Antibody variants against a bacterial DUF1653 domain-containing protein

Our target is a bacterial DUF1653 domain-containing protein: MNKERYFRHFKGGLYKMITVAKDSETLERMVVYQALYGEKGFWVRPEKMFFETVVRDGIEIPRFKEIMEEEISIL

We start from this antibody Fv, with each chain numbered sequentially: VH: QVQLQQSGPRLVRPSQTLSLTCAISGDSITNGSPAWSWIRQSPSRGLEWLGYTYYQSKWYNDYAVSVKSRITVNPDTSRNQFTLQLNSVTPEDTALYYCARMKLDHAFVIVDYWGQGTLVTVSS VL: QSALTQPASVSGSPGQSITISCTGTSSSNFDHNDVTWYQQHPDKAPKVLLYYVSSRASGVSSRFSGSKSGNTASLTISGLQAEDQADYHCSSYDDSLGYVFGGGTKLTVL

Modelled complex:
């Protein structure tokens, strides 16, 4: 199923997950994602890091919080 | 040519609410790329980011931990402006207040446009 | 108390090179975050010089360069000129605190 998955980074900003790929040299799983603002550029980072938490104001929050498509006015 | 024009009182009494307004020209407050921010500067604290609002499908806010309990940043889309409200001020809130446009990218942050600054004194 | 520490002042003679440091505290996340540098002349708003550690903003002289190693970032100004006399601020988005600035460094050109 090719459902679109959207995320908000803890610094702000909306992103769309494109795919999970493998680094051809290290075999590390990498999330490929696209900014939904500005130049709408493509980014990559390790899957573990994409789904980890950070601590903000003493509270653990996701680095990228998954959001529902309904929360995006451009559907 | 983005310009940010500030307005608001320069003297506020302790325990009152500090309210400042920033009018935007040359850009739209609903531009989804930047965040619309308040930053202050004092001799004792240097530059301090206070908080911002930004629009990406809906309005989001983030605030500095040090003022989170007292601050609100509100957009006004009909006037292309945003406001700072800082409640329960003390003399420690005396500072030069700037509104600013902040380019947010999870890889880097830039404050690329600043208002003219408003020196606010909190004193009885 | 800033999460980023800068020397209060530095000085140099015209034509020389100087370096301004910016160091995260032991409780900061600075070692894996980027840094942005601002220049501020008296009675003016800050102006961005470098972002993403070493990228120069539009119109900024190549005399300004930046680097970062672990928990310490550096701004280097080569060929020092009288107009470089200003305050310099580092900044970073801290995972815990939000956007933070260093305490600022006053550069005097003698």

All structures and effects on binding here are computed, and none has been checked by experiment.

We begin with heavy-chain His106Trp and light-chain Gly98Gln, one in each CDR3. The starting design cannot be placed reliably on the target, so we cannot say what the old residues touch. The pair is a predicted loss for binding. The mutant cannot be placed either, leaving no contacts to explain why.

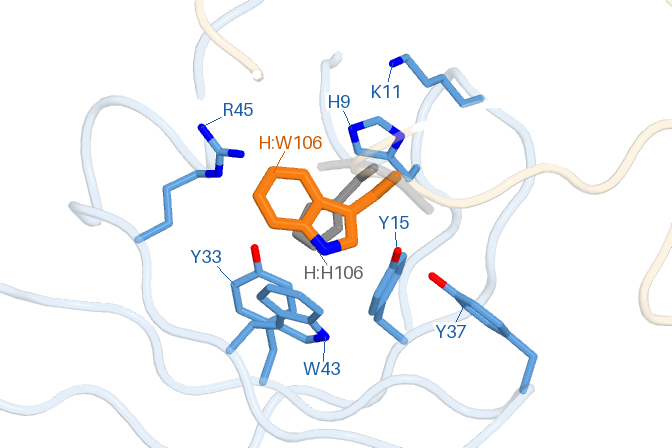
Heavy-chain His106Trp, with the old side chain gray, the new one orange, and target residues including Tyr15, Tyr33 and Trp43 blue. Each close-up shows one of several predicted models, with close polar atoms joined by dashes; only those that persist from model to model count as bonds in the text.

From the same start, still without contacts to guide us, consider light-chain Ser96Asn in CDR-L3. The predicted call: better. A definite complex appears, with the Asn96 backbone hydrogen-bonded to the backbone of target Val55 and Asp57, and its side chain to the backbone of Asp57 and Gly58. The amide probably reaches groups that serine cannot. This mutant becomes the parent, the design we build on and compare against.

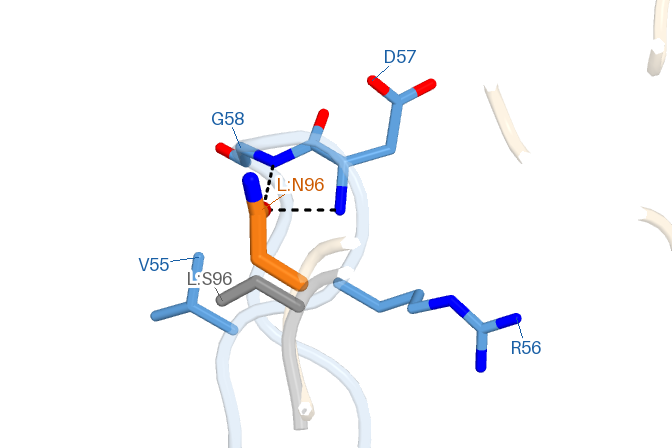
Light-chain Ser96Asn beside target Val55, Arg56, Asp57 and Gly58.

Next come heavy-chain Ser57Thr and light-chain Asp95Trp and Gly98Leu. Ser57 grazes target Leu14 and the C-terminal end, Asp95 rests on target Phe10, and Gly98 just reaches target Arg56. When you put these into the binder, predicted affinity falls sharply. No reliable complex remains. Added bulk on either side of light-chain Asn96 may disturb its bonds, but this mutant cannot separate the three effects.

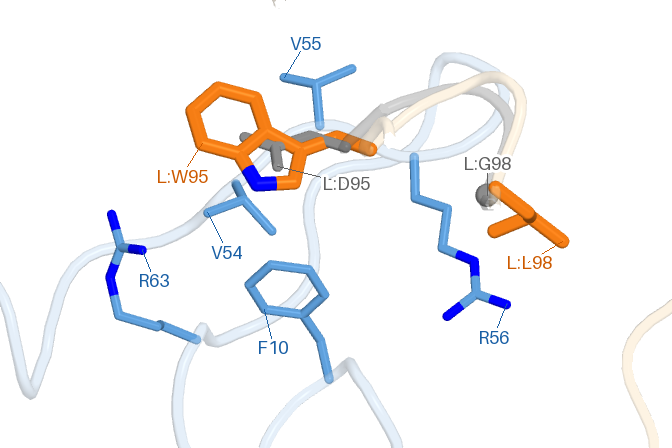
Light-chain Asp95Trp and Gly98Leu near target Phe10, Val54 and Arg56.

Heavy-chain Leu104Asp changes a CDR-H3 residue that lies against target Gly12. Were the binder to take it on, the expected result would be a large loss of binding. The model no longer settles on a placement. Plausibly, a carboxylate pays too much for shedding water in a spot that a nonpolar leucine fills comfortably.

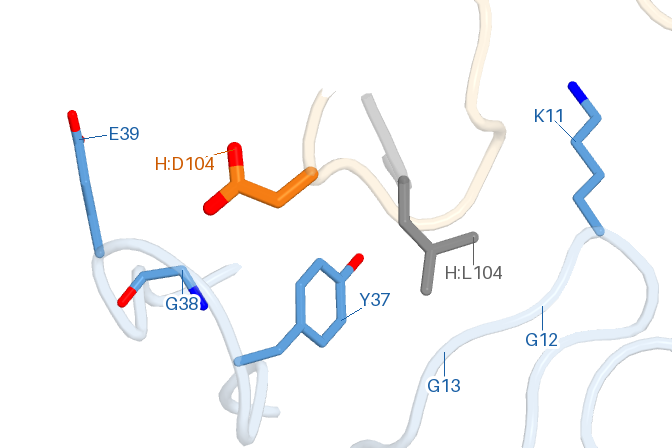
Heavy-chain Leu104Asp, overlaid on the parent's pose, near target Lys11, Gly12 and Tyr37.

Now take heavy-chain Leu104Phe with His106Pro. While Leu104 meets target Gly12, His106 nestles among target His9, Tyr15, Tyr33 and Trp43, hydrogen-bonding to both tyrosines and, through its backbone, to Lys11. This pair is expected to lower affinity greatly. The docking becomes uncertain. Proline has neither histidine's polar ring nor a backbone NH, which makes it a suspect, though phenylalanine may contribute.

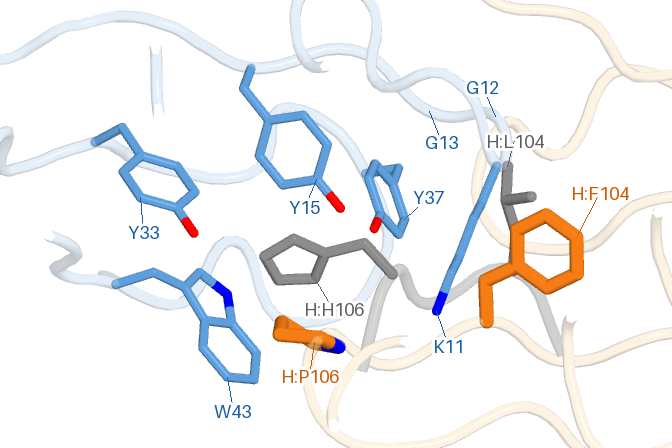
Heavy-chain His106Pro and Leu104Phe, overlaid on the parent's pose, with target Gly12, Tyr15, Tyr33 and Trp43.

What about light-chain Gly98Leu alone, at the glycine that skims target Arg56? The change is predicted to hurt binding badly, and no dependable complex emerges. CDR-L3 may lack room for a side chain here, or may need glycine's backbone freedom. This substitution could by itself account for the earlier triple mutant's result.

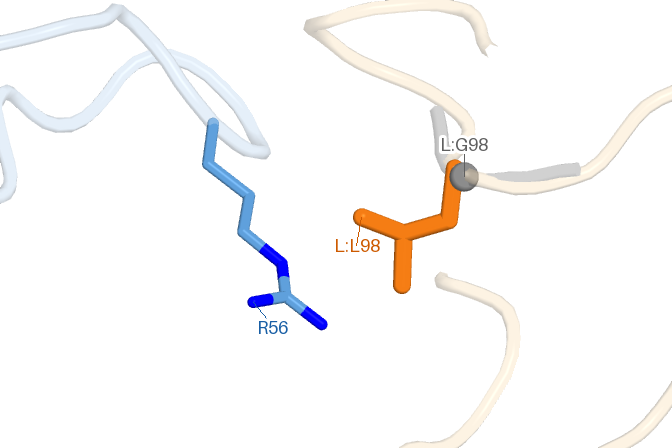
Light-chain Gly98Leu beside target Arg56.

In CDR-H1, heavy-chain Ser33Leu replaces a residue in light contact with target Tyr37 and Gly38. It is a large predicted loss for binding. The binder's position becomes unclear, perhaps because leucine is too bulky to sit this close to the target loop. A faint contact need not mean spare room.

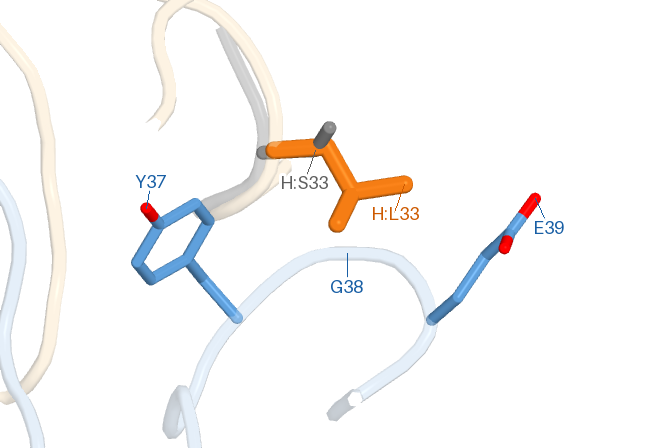
Heavy-chain Ser33Leu, overlaid on the parent's pose, beside target Tyr37, Gly38 and Glu39.

The next mutant combines heavy-chain Tyr52Gln, Ser57His and His106Tyr. Tyr52 hydrogen-bonds to the backbone of target Lys11, Ser57 brushes target Leu14, and His106 occupies the aromatic pocket. The computed call: far worse, with no trustworthy arrangement to inspect. Tyrosine may be too large to reproduce histidine's bonds, although either CDR-H2 substitution could share the blame.

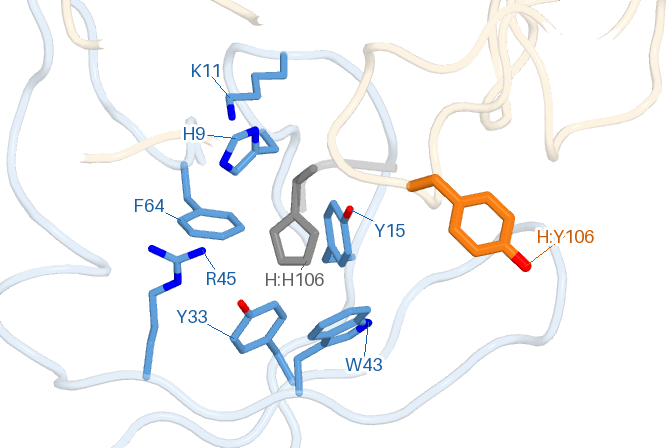
Heavy-chain His106Tyr, overlaid on the parent's pose, among target His9, Tyr15, Tyr33 and Trp43.

Light-chain Asp95Thr returns us to the aspartate lying on target Phe10. When you put it into the binder, modelled affinity rises. Thr95 keeps Phe10 and adds target Val54, while heavy-chain His106 gains contact with target Phe64. A small, uncharged side chain with a methyl group likely suits this nonpolar patch better than a carboxylate. This is our new parent.

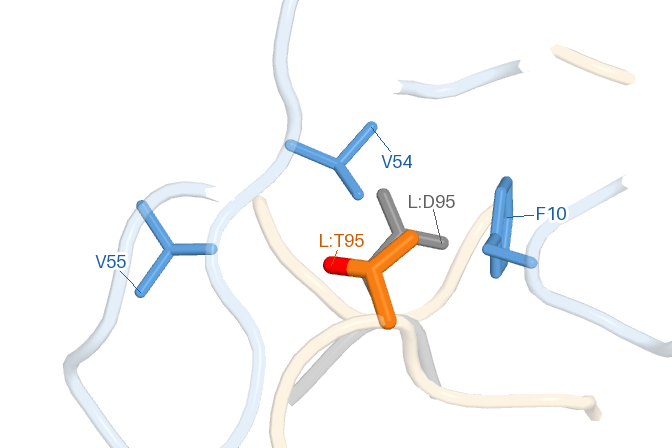
Light-chain Asp95Thr with target Phe10, Val54 and Val55.

Now we combine heavy-chain Tyr54Thr with light-chain His32Trp and Thr95Tyr. Tyr54 covers target Gly12 and Gly13 and bonds to the Gly13 backbone, His32 meets target Met49, and Thr95 spans target Phe10 and Val54. Were the binder to adopt all three, we would expect much weaker binding. Thr54 only grazes target Arg8, Trp32 finds no lasting partner, and Tyr95 keeps just Phe10. Light-chain Asn96 also trades its side-chain bond to target Asp57 for a backbone bond to Arg56. The cost probably reflects packing lost at several sites.

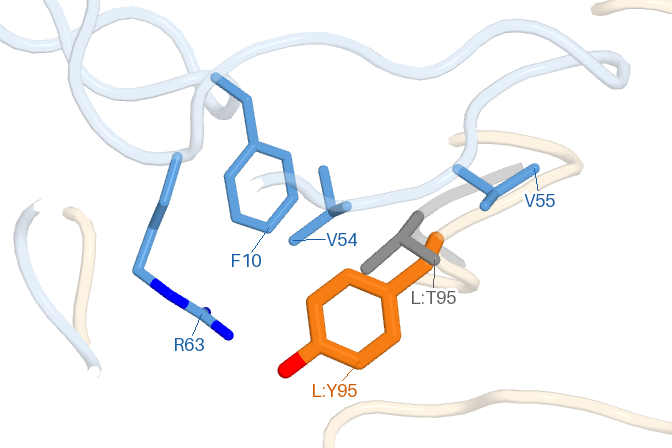
Light-chain Thr95Tyr with target Phe10, Val54 and Arg63.

Heavy-chain Lys58Arg alters a CDR-H2 residue that scarcely reaches target Glu71. It is expected to leave affinity about where it is. Arginine makes the same glancing contact with the same charge, which may be why little changes. The parent keeps its lysine.

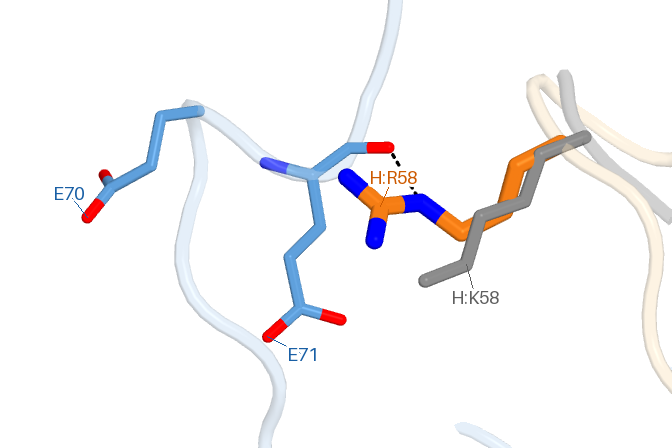
Heavy-chain Lys58Arg near target Glu70 and Glu71.

Consider heavy-chain Tyr52Leu and Tyr60Phe with light-chain Asp34Leu. Tyr52 bonds to the backbone of target Lys11, Asp34 forms a salt bridge with that lysine, and Tyr60 leans on target Arg8 and Leu14. The combined change hurts predicted binding severely, leaving the complex unresolved. Each substitution strips a polar group, and removing partners of Lys11 is a likely cause, though none is tested alone.

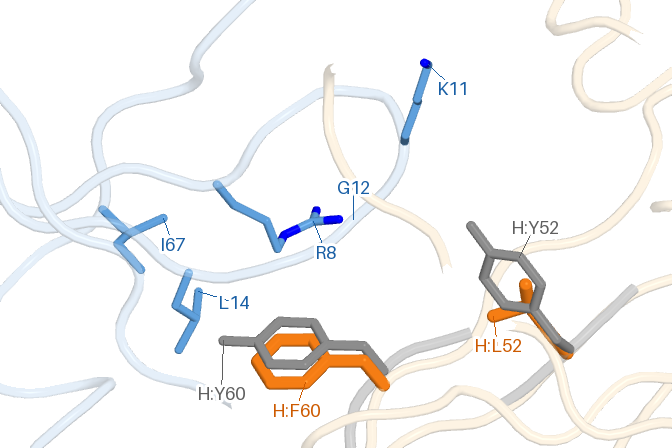
Heavy-chain Tyr60Phe and Tyr52Leu, overlaid on the parent's pose, near target Arg8, Lys11 and Leu14.

Heavy-chain Tyr52Arg revisits that backbone bond, together with heavy-chain Ala107Thr, where alanine touches target Trp43. The pair is a predicted gain for binding. Arg52 preserves the bond, and Thr107 stays on Trp43. Heavy-chain Ser33 and Gln56 gain bonds to the backbone of target Gly38 and Gly13, respectively. Heavy-chain Tyr54 switches its bond from Gly13 to target Arg8, and heavy-chain Asp105 leaves Trp43. The reworked hydrogen bonding may explain the gain, but we cannot credit either substitution separately. Both enter the parent.

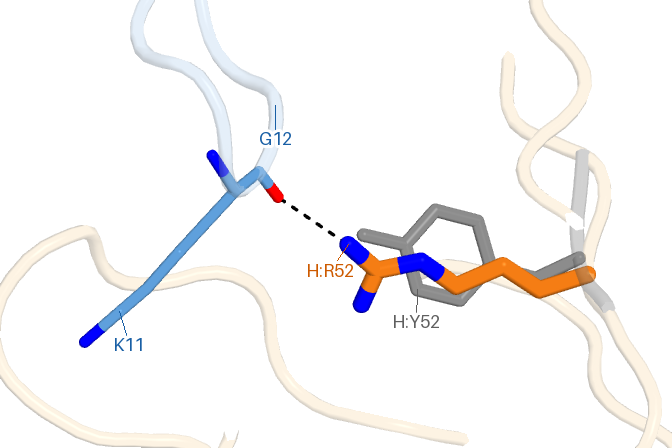
Heavy-chain Tyr52Arg beside target Lys11 and Gly12.

Light-chain Asp31Glu lengthens a CDR-L1 residue that sits against target Phe10 and Lys11 and forms salt bridges with Lys11 and Arg63. The predicted call: much worse. Glu31 has no stable target contact, and heavy-chain Asp62 loses its salt bridge to target Arg56. A new bridge from heavy-chain Lys58 to target Glu71 apparently cannot compensate. The charge is unchanged, so this site probably depends on aspartate's shorter reach.

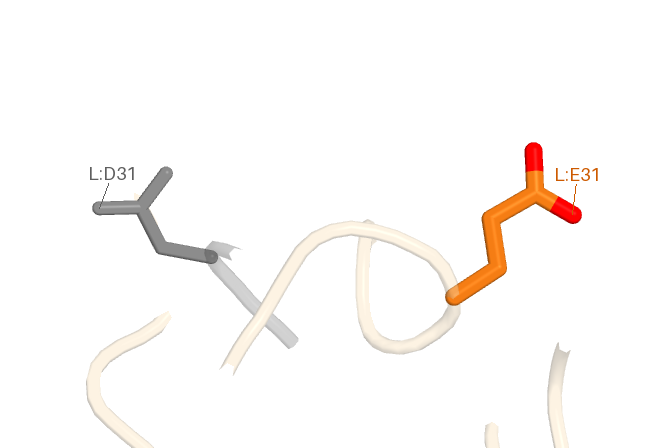
Light-chain Asp31Glu, with the parent overlaid on the mutant's pose.

Next, heavy-chain Arg52Tyr joins light-chain Phe30Ile and Tyr93Trp. Arg52 bonds to the target Lys11 backbone, Phe30 has no consistent target contact, and Tyr93 lies on target Phe10 and Lys11 while hydrogen-bonding to Arg56. When you put these in, computed affinity rises. Tyr52 keeps the backbone bond, Ile30 stays unengaged, and Trp93 retains the packing without the Arg56 bond. Heavy-chain Tyr54 returns to target Gly13 and heavy-chain Lys58 pairs with target Glu71, while some other hydrogen bonds disappear. The broader indole may cover Phe10 and Lys11 better, but the contacts do not single out a cause. We carry all three forward.

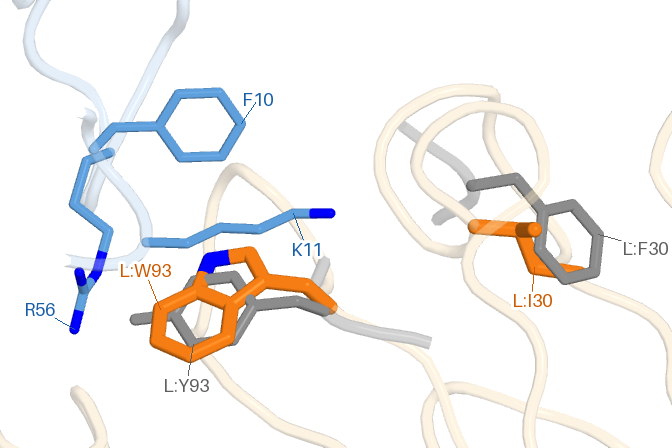
Light-chain Tyr93Trp and Phe30Ile with target Phe10, Lys11 and Arg56.

Heavy-chain Leu104Glu comes with light-chain Gly98Gln. In this parent, Leu104 only brushes target Lys11 and Tyr37, and Gly98 skims target Arg56. Were the binder to take on both, the modelled result would be a steep loss of binding. No clear binding mode survives. That fits the earlier single substitutions, which suggest that 104 resists an acid and 98 resists bulk.

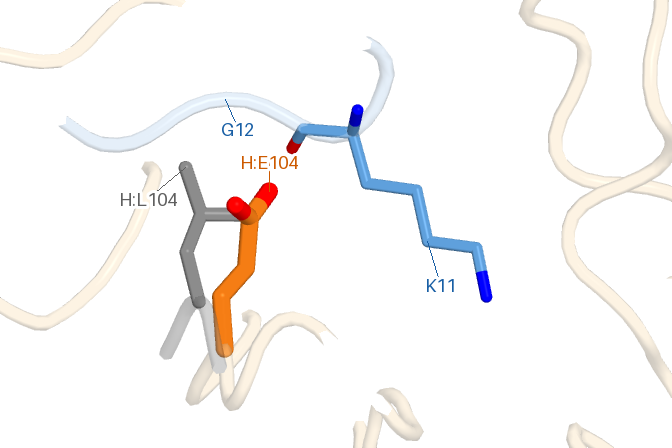
Heavy-chain Leu104Glu near target Lys11 and Gly12.

Now take heavy-chain Gly32Met and Gln56Trp. Gly32 grazes target Tyr37, while Gln56 contacts target Gly13, Leu14 and Tyr37 and bonds to the Leu14 backbone. The pair is expected to lower affinity. Met32 makes only faint contact with target Leu36 and Tyr37, and Trp56 rests on target Leu14, Leu36 and Ile72 without the backbone bond. Losing that bond may outweigh the hydrogen bonds gained elsewhere, though replacing glycine could also matter. The parent stays.

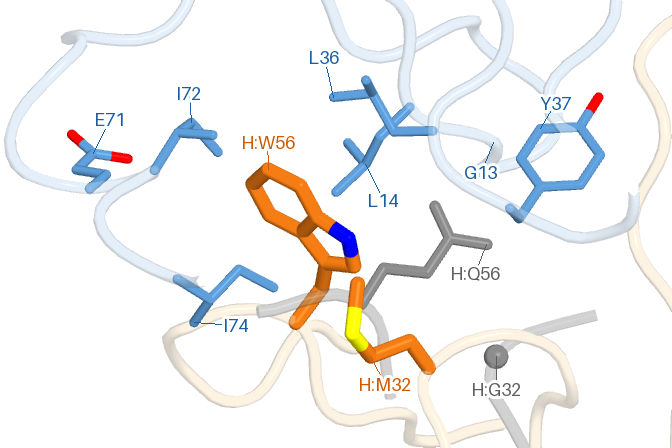
Heavy-chain Gln56Trp and Gly32Met near target Leu14, Leu36, Tyr37 and Ile72.

The best design overall therefore carries heavy-chain Ala107Thr and light-chain Phe30Ile, Tyr93Trp, Asp95Thr and Ser96Asn. It has a confidently modelled interface and is predicted to bind far better than the start. Here is its sequence: VH: QVQLQQSGPRLVRPSQTLSLTCAISGDSITNGSPAWSWIRQSPSRGLEWLGYTYYQSKWYNDYAVSVKSRITVNPDTSRNQFTLQLNSVTPEDTALYYCARMKLDHTFVIVDYWGQGTLVTVSS VL: QSALTQPASVSGSPGQSITISCTGTSSSNIDHNDVTWYQQHPDKAPKVLLYYVSSRASGVSSRFSGSKSGNTASLTISGLQAEDQADYHCSSWDTNLGYVFGGGTKLTVL

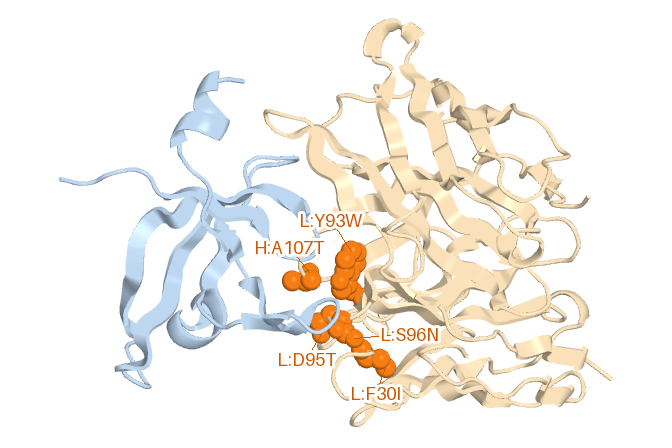
The whole final complex, with the target pale blue, the binder pale orange, and side chains that differ from the start as orange spheres.

So what does this target want? The predictions favor surrounding its Phe10 and Lys11 loop. Light-chain Asp31 and Asp34 supply short acids for the lysine, light-chain Trp93 lays an aromatic ring over both residues, and light-chain Thr95 offers Phe10 a small, neutral neighbor. They also favor heavy-chain His106 in the aromatic pocket, with Thr107 beside it on target Trp43.

Exposed target backbone appears to call for hydrogen-bonding side chains, most clearly light-chain Asn96, along with heavy-chain Ser33, Tyr52, Tyr54 and Gln56. Heavy-chain Lys58, Asp62 and Lys68 add matching charges for target Glu71, Arg56 and Asp57.

The predictions argue against bulk at light-chain 98 or heavy-chain 33, an acid in place of heavy-chain Leu104, and a longer acid at light-chain 31. Less directly, since the evidence comes from combined substitutions, they discourage replacing heavy-chain His106 or removing the polar partners of target Lys11.